Scientist: What is the target, and where does the antibody sit?

Colleague: It is a DUF402 domain-containing protein from Bacillota. The site spans several strands and a neighbouring helical surface.

Scientist: The target sequence is: MNVDYIDFKTVSLTSKLDTSIGAELQLTQTGKVSVKLPEEWSGFAFLYLNIVIHDPEDKYFVFDITTETVIKLPDDVKEFSEEAMNAGMEIAQDKTFEAIRGISVAMGINELDLSGK

The starting Fv is: VH: EVQLVESGGGLVQPGGSLRLSCAASGFSFTYFIMNWVRQAPGKGLEWVGEISNLFKFVTTHYAESVKGRFTISRDDSKNSLYLQMNSLKTEDTAVYYCARDINVVVDSKNDPLNEMPWGQGTTVTVSS VL: DIVMTQTPLSLSVTPGQPASISCKSSQSLDEFHLFIYLNWVLQKPGQSPQRLIYEASNRASGVPDRFSGSGSGTDFTLKISRVEAEDVGVYYCMQNLRPLTFGQGTKLEIK

Here is the predicted structure of the unmutated complex.
């Protein structure tokens, strides 16, 4: 199913970095997916990804981001489906990883590597 | 029709191993968080672990009580979830459920994606 | 981990009377701007769990309107306006903001 990408926003960001870390820090990650649809069907869907990257004790590093990706389904589609969700999630993941990469650079931690975990 | 069916339970001695399976039908669990939850006899529900594919690779998380002993895996080609249980203890005796997790807020009509299906469970008994 | 605390742990109710169950979480469950990650789950005798309420107040498909949920932040309530015999079982609050955690359960019995 082809879906149109409409918009992307970082809707929540919380971070902590203790600059006393001098060596490589072992990080863990958790994620959460949520979808919001308008009360009346309009063809729009709002996909929310929450990603938390942190050291196990939250002592040195916490990065908690939530993003919103808006997609539009084809006009002849009358309901949200698993196929639509999968297509939207492809877009939402790519946009979210690009946002994390950009924010990491702004924080001076451009070595945040999600692909290695 | 979304269904989850657990299997592979049985009687095993302390220190033994067992592999549980969860077969999903009616949906592909690619972007769902899938969970193992257990219930000891006469006790409440206890989360065991989760598996997710949100980071372009599989991630897993486990309850402290099972960490290092249990491993969750998935086979997307079979639409199946697995729980490998090693070094079993008597306190691991429980009914084991698999459950799908997503939070979709839609109009109340016909939204199968917002269902949180649970399987019927498979019983693991660890005793000598 | 997010700790979920239920009260009461046991409830004996005359048919037709109301029932109320409280759940408190160790941290806020509405941290994402559009979602409240609080669910109510019922396990009837001999059955698998089933979700009754999602997003603190939304009834799952097929759940009678005598069930209602309310609350936000860390304090949540499940109410049954008129208890019926089919309502017996154990009620759990469950959060899905983080890896799932459950309250201790509230056993509902008919007296």
């Amino acid at each position: 199913m082809n879906v149109d990408y409409i918009d992307f926003k970082t809707v929540s960001l919380t971070s902590k970095l203790d600059t006393s870390i001098g060596a490589e820090l072992q990080l863990t990650q958790t994620g959460k997916v949520s979808v919001k649809l308008p009360e009346e069907w309009s063809g729009f869907a709002f996909l929310y990804l929450n990603i938390v990257i942190h050291d196990p004790e939250d002592k040195y590093f916490v990065f908690d981001i939530t993003t919103e990706t808006v997609i539009k389904l084809p006009d002849d589609v009358k309901e949200f489906s698993e196929e639509a969700m999968n297509a939207g999630m492809e877009i939402a993941q790519d946009k979210t990883f690009e946002a994390i990469r950009g924010i990491s650079v702004a924080m001076g931690i451009n070595e945040l590597d999600l692909s290695g975990k | 029709e979304v269904q989850l069916v657990e299997s592979g339970g049985g009687l095993v001695q302390p220190g033994g191993s067992l592999r549980l399976s969860c077969a999903a039908s009616g949906f592909s669990f690619t972007y769902f968080i899938m969970n193992w939850v257990r219930q000891a006899p006469g006790k409440g529900l206890e989360w065991v672990g989760e598996i997710s594919n949100l980071f372009k690779f599989v991630t897993t998380h486990y309850a402290e009580s099972v960490k290092g002993r249990f491993t969750i895996s998935r086979d997307d080609s079979k639409n199946s979830l697995y729980l490998q249980m090693n070094s079993l203890k008597t306190e691991d005796t429980a009914v084991y459920y698999c459950a799908r997790d997503i939070n979709v807020v839609v109009d109340s009509k016909n939204d199968p994606l917002n269902e949180m299906p649970w399987g019927q469970g498979t019983t693991v008994t660890v005793s000598s | 981990d997010i700790v979920m605390t239920q009260t009461p742990l046991s409830l004996s109710v005359t048919p037709g009377q109301p029932a109320s169950i409280s759940c408190k979480s160790s941290q806020s469950l509405d941290e994402f701007h559009l979602f409240i990650y609080l669910n109510w789950v019922l396990q009837k005798p001999g059955q698998s769990p089933q979700r009754l309420i999602y997003e603190a107040s939304n009834r799952a498909s097929g759940v009678p309107d005598r069930f209602s949920g309310s609350g936000s932040g860390t304090d949540f309530t499940l109410k049954i306006s008129r208890v019926e015999a089919e309502d017996v079982g154990v009620y759990y609050c469950m959060q899905n903001l983080r890896p799932l955690t459950f309250g201790q359960g509230t056993k509902l019995e008919i007296k």

Colleague: All the structures and binding outcomes here come from computation, not measurement. Numbering is sequential along each chain. Binder residues are marked VH or VL, and the rest are the target's.

Scientist: Would VH F55N/D107K change binding?

Colleague: VH Phe55 lies against Gln29 to Gly31, Ile51 and Phe97, while VH Asp107 grazes Glu39. Predicted binding is essentially no different. VH Asn55 hydrogen-bonds to Gln29, perhaps offsetting lost packing, and VH Lys107 finds no steady partner. The start remains the working design.

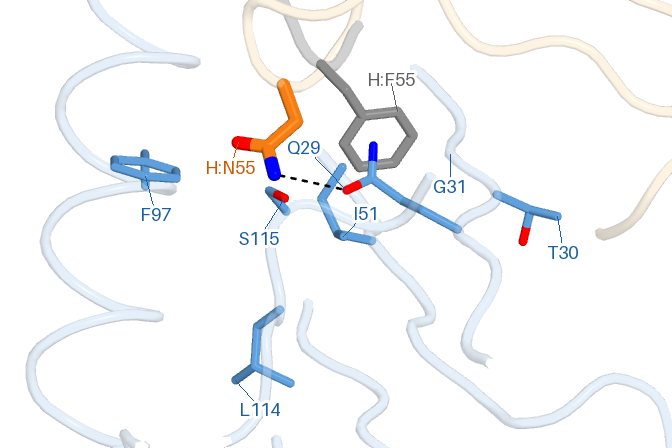
VH F55N is shown with the old side chain gray, the new one orange, and target residues including Gln29 and Phe97 blue. Only one of the repeated predictions is pictured each time, with dashes for its possible hydrogen bonds; the text counts only contacts that most of the models share.

Scientist: Does VH V106I with VL Y37E damage binding?

Colleague: VH Val106 touches Leu37; VL Tyr37 touches Lys32 and hydrogen-bonds to Ser34. Modelled binding is stable. VH Ile106 still meets Leu37, and VL Glu37 forms a salt bridge with Lys32, plausibly replacing the lost bond.

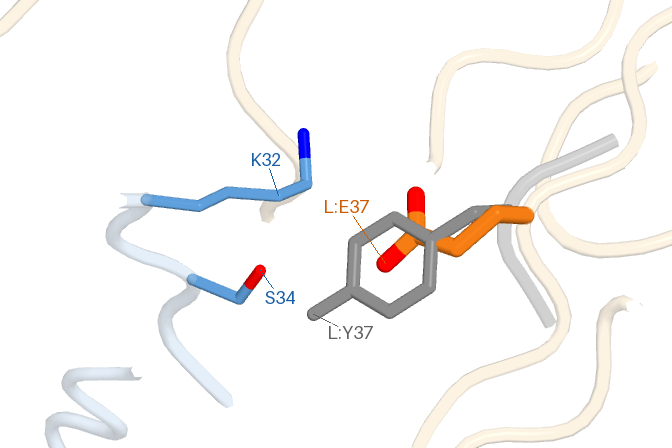
VL Y37E appears beside Lys32 and Ser34.

Scientist: I can only afford improvements. Does VH I33L/N103Y qualify?

Colleague: VH Ile33 rests on Lys32, and VH Asn103 pairs backbones with Val35. It doesn't qualify; predicted binding is flat. Both replacements only brush the target, so those original contacts seem dispensable.

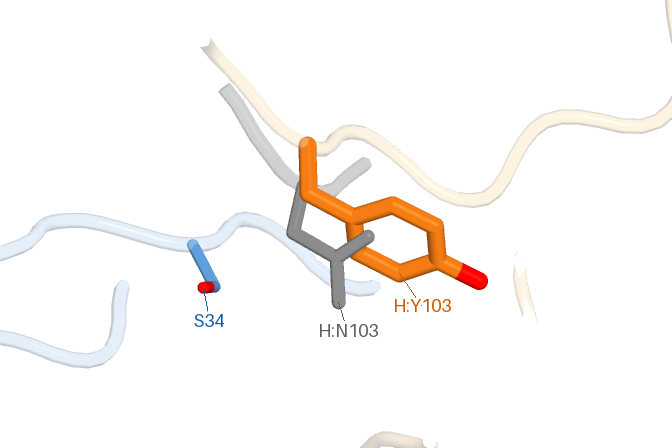
VH N103Y appears beside Ser34.

Scientist: What happens if I introduce VH Y31Q with VL F32V?

Colleague: VH Tyr31 meets Asn86, Met89 and Gln93 and hydrogen-bonds to Glu90; VL Phe32 grazes Thr66. Computed binding stays put. VH Gln31 keeps only Met89, while VL Val32 reaches Ser12. The tyrosine's broad helical contact may add little.

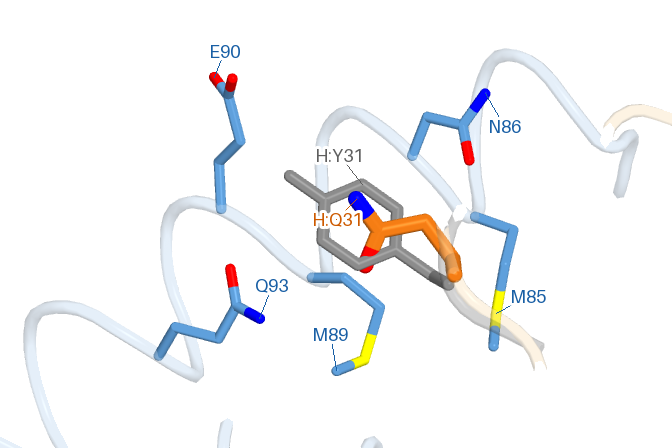
VH Y31Q is shown with Asn86, Met89, Glu90 and Gln93.

Scientist: Would VH I33E with VL L34W bind any differently?

Colleague: The old residues touch Lys32 and Tyr48, respectively. Essentially no difference is predicted. VL Trp34 leans on Lys36 instead, and VH Glu33 merely skims Gly31 and Lys32. Without a salt bridge, its charge probably earns nothing.

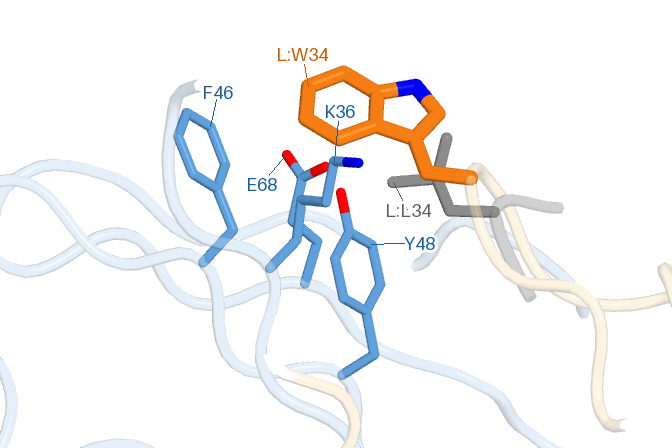
VL L34W is shown with Lys36 and Tyr48.

Scientist: Is VH S28K/D107I harmful?

Colleague: VH Ser28 has a backbone hydrogen bond to Glu82, and VH Asp107 hardly reaches Glu39. No, expected binding holds. The bond survives, and the new side chains rest against Glu82 and Glu39, perhaps too peripherally to matter.

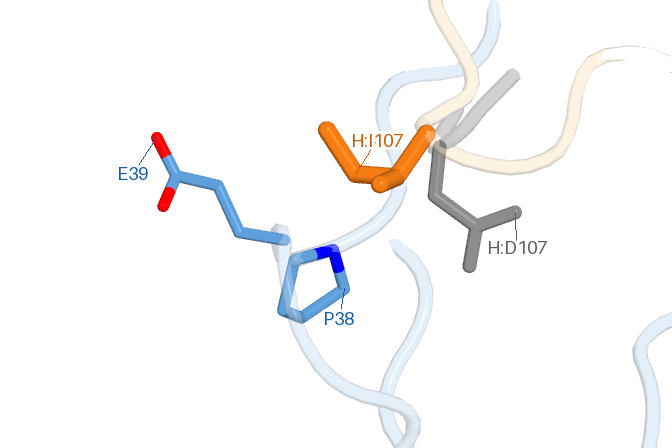
VH D107I appears near Pro38 and Glu39.

Scientist: Does VH L54V/N103H earn a place in my budget?

Colleague: VH Leu54 covers Gly31 to Val33, and VH Asn103 bonds to Val35's backbone. No, modelled binding is level. VH Val54 meets Gly31, Val33 and Leu49, while VH His103 keeps the bond and touches Ser34. Both apparently do their predecessors' jobs.

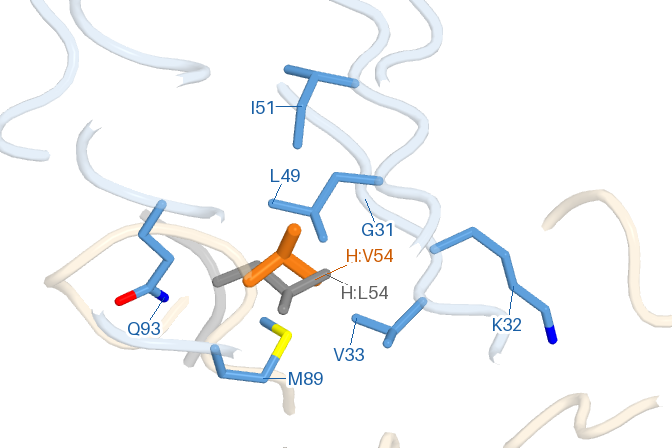
VH L54V is shown with Gly31, Val33 and Leu49.

Scientist: Still on the starting design, what does VH N103I/V106K do?

Colleague: It replaces that same asparagine and the valine against Leu37. Predicted binding increases, making this the working design. VH Ile103 nestles against Val33 and Met85, and VH Lys106 pairs backbones with Val35 and Leu37. Hydrophobic burial and strand-like pairing probably help, though neither swap is isolated.

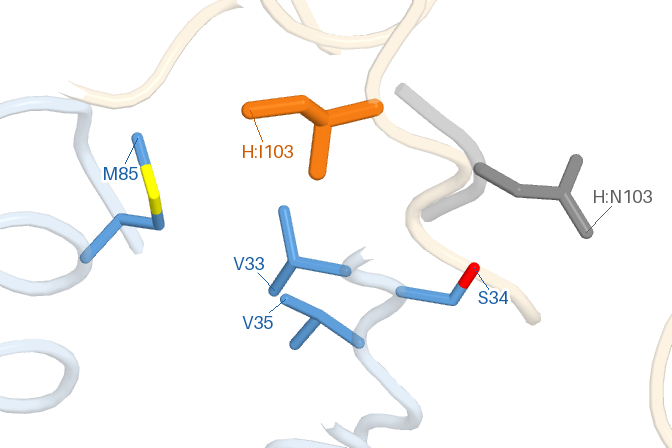
VH N103I is shown with Val33, Val35 and Met85.

Scientist: Would VH K56F/S108P with VL F32V alter binding from there?

Colleague: Here VH Lys56 lies on Phe97 and Leu114, VH Ser108 grazes Leu37, and VL Phe32 touches Ser12. Yes, predicted binding is far weaker. VH Phe56 meets only Ser115, VH Pro108 has no lasting contact, and VL Val32 only skims the target. VH Val104 also loses its Val35 backbone bond. Proline may distort CDR-H3, but this step cannot assign blame.

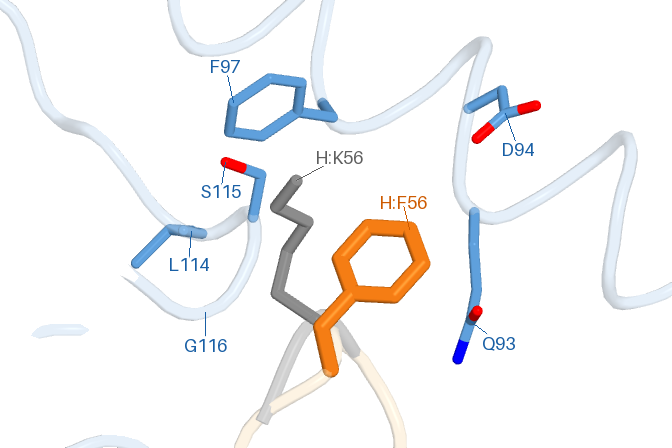
VH K56F is shown with Phe97, Leu114 and Ser115.

Scientist: Does VH S28T/I33N/L54K hurt?

Colleague: VH Ser28 bonds to Glu82, VH Ile33 now only brushes Gly31 and Lys32, and VH Leu54 covers Gly31 to Val33. It does; computed binding suffers greatly. VH Thr28 and VH Asn33 add hydrogen bonds to Asn86 and Gly31, but VH Lys54 loses steady contact. Since valine is tolerated there, placing a charge at this largely nonpolar patch is the likely problem.

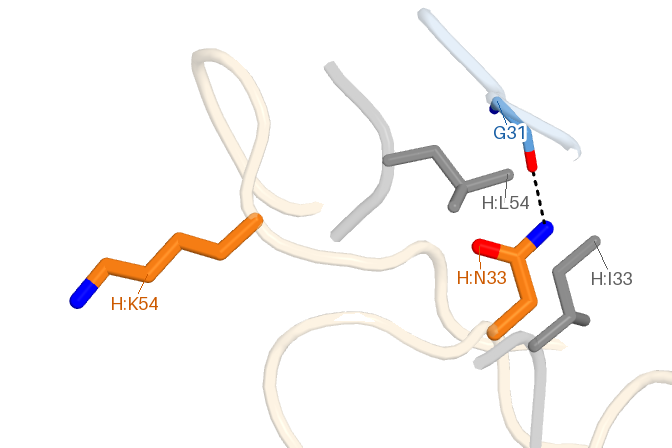
VH I33N/L54K is shown near Gly31, with the old binder laid onto the new pose.

Scientist: Is VH F32M/K106E/L113V worth funding?

Colleague: VH Phe32 touches Glu82, VH Lys106 pairs with Val35 and Leu37, and VH Leu113 meets Phe80, Glu82 and Met85. No, predicted binding goes down. VH Met32 makes only glancing contact, VH Glu106 loses the backbone bonds, and VH Val113 trades Met85 for Ser81. Any of these could contribute.

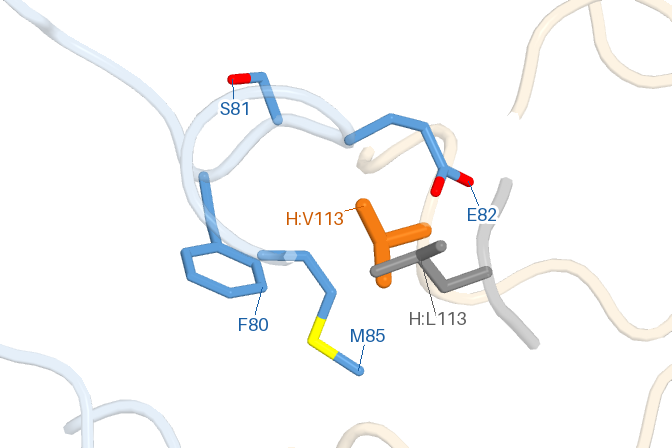
VH L113V is shown with Phe80, Ser81, Glu82 and Met85.

Scientist: Suppose I introduce VH I103R with VL L97A?

Colleague: VH Ile103 sits on Val33 and Met85; VL Leu97 grazes Lys32. Modelled binding decreases sharply, so the working design stands. VL Ala97 still grazes Lys32. VH Arg103 bonds to Val35 but leaves the hydrophobic patch for Lys32 and Ser34. Lost burial and neighbouring positive charges are plausible causes.

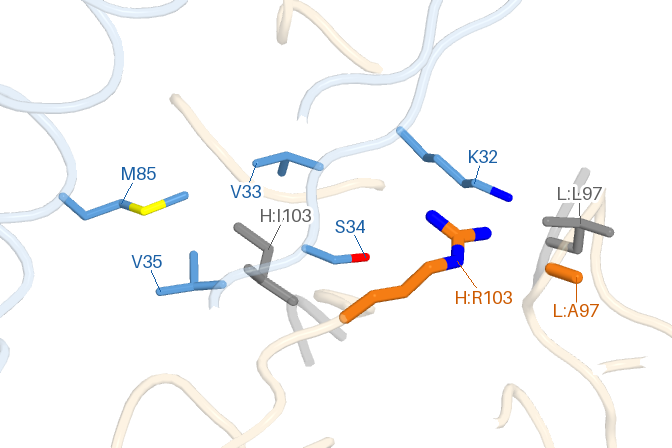
VH I103R and VL L97A are shown with Lys32, Val33 and Met85.

Scientist: Would VH K56F/V104L with VL P99L make a difference?

Colleague: VH Lys56 rests on Phe97 and Leu114, VH Val104 pairs backbones with Val35, and VL Pro99 has no steady partner. Yes, predicted binding is stronger, and this becomes the working design. VH Leu104 keeps the pairing, and VL Leu99 brushes Thr30. CDR-H2 sits differently: VH Phe56 lies against Gly31, Lys32, Leu49 and Ile51, while VH Phe55 gains Met89 and Glu90. Aromatic burial may help, but VH K56F also appears in a much weaker prediction, so context seems to matter.

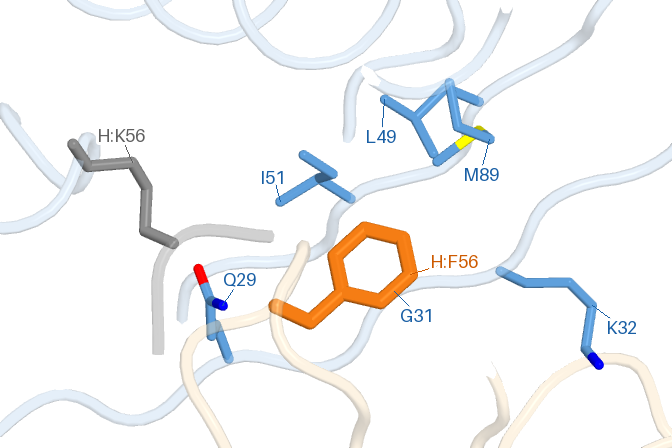
VH K56F is shown with Gly31, Lys32, Leu49 and Ile51, with the old binder laid onto the new pose.

Scientist: Does VH F55L with VL F32I damage that?

Colleague: VH Phe55 spans Met89, Glu90 and Gln93; VL Phe32 touches Ser12. No, computed binding is stable, and neither swap is kept. VH Leu55 retains only Met89, while VL Ile32 meets Asn50 and Thr66, possibly an even trade.

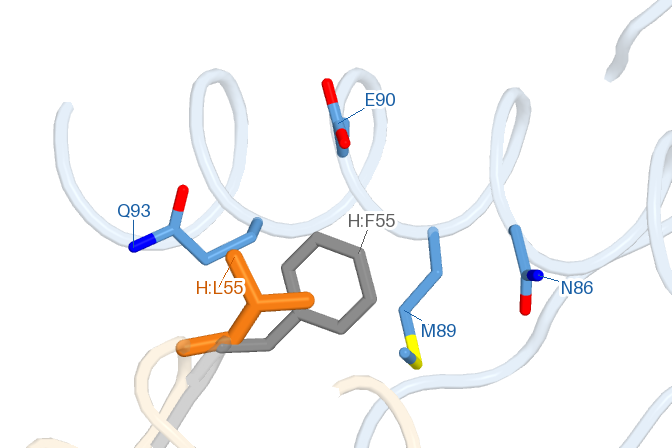
VH F55L is shown with Met89, Glu90 and Gln93.

Scientist: Which design is best overall?

Colleague: The one carrying VH K56F/N103I/V104L/V106K and VL P99L. It is predicted to bind far better than the start, with a confidently modelled interface.

Its sequence is: VH: EVQLVESGGGLVQPGGSLRLSCAASGFSFTYFIMNWVRQAPGKGLEWVGEISNLFFFVTTHYAESVKGRFTISRDDSKNSLYLQMNSLKTEDTAVYYCARDIILVKDSKNDPLNEMPWGQGTTVTVSS VL: DIVMTQTPLSLSVTPGQPASISCKSSQSLDEFHLFIYLNWVLQKPGQSPQRLIYEASNRASGVPDRFSGSGSGTDFTLKISRVEAEDVGVYYCMQNLRLLTFGQGTKLEIK

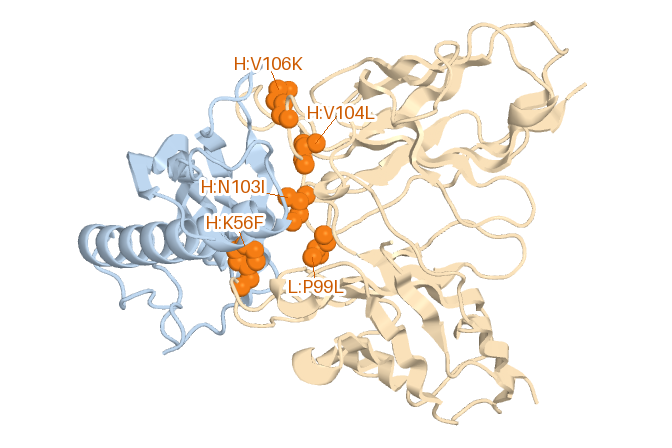
The final complex shows the target pale blue, the binder pale orange, and side chains changed from the start as orange spheres.

Scientist: So what does this target want?

Colleague: The predictions favor a hydrophobic side chain at VH 103 against Val33 and Met85, with CDR-H3 backbone pairing along Val35 and Leu37. In the right context, they favor an aromatic at VH 56 against Leu49 and Ile51. The best design also retains VH Leu113 against Phe80 and Met85, and salt bridges from VH Asp101 to Lys32 and VL Arg98 to Asp64, though no step swaps those charged residues. VH 31, 55 and 107 appear tolerant. Judging from combined swaps, the predictions disfavor lysine at VH 54, arginine at VH 103, glutamate at VH 106 and proline at VH 108.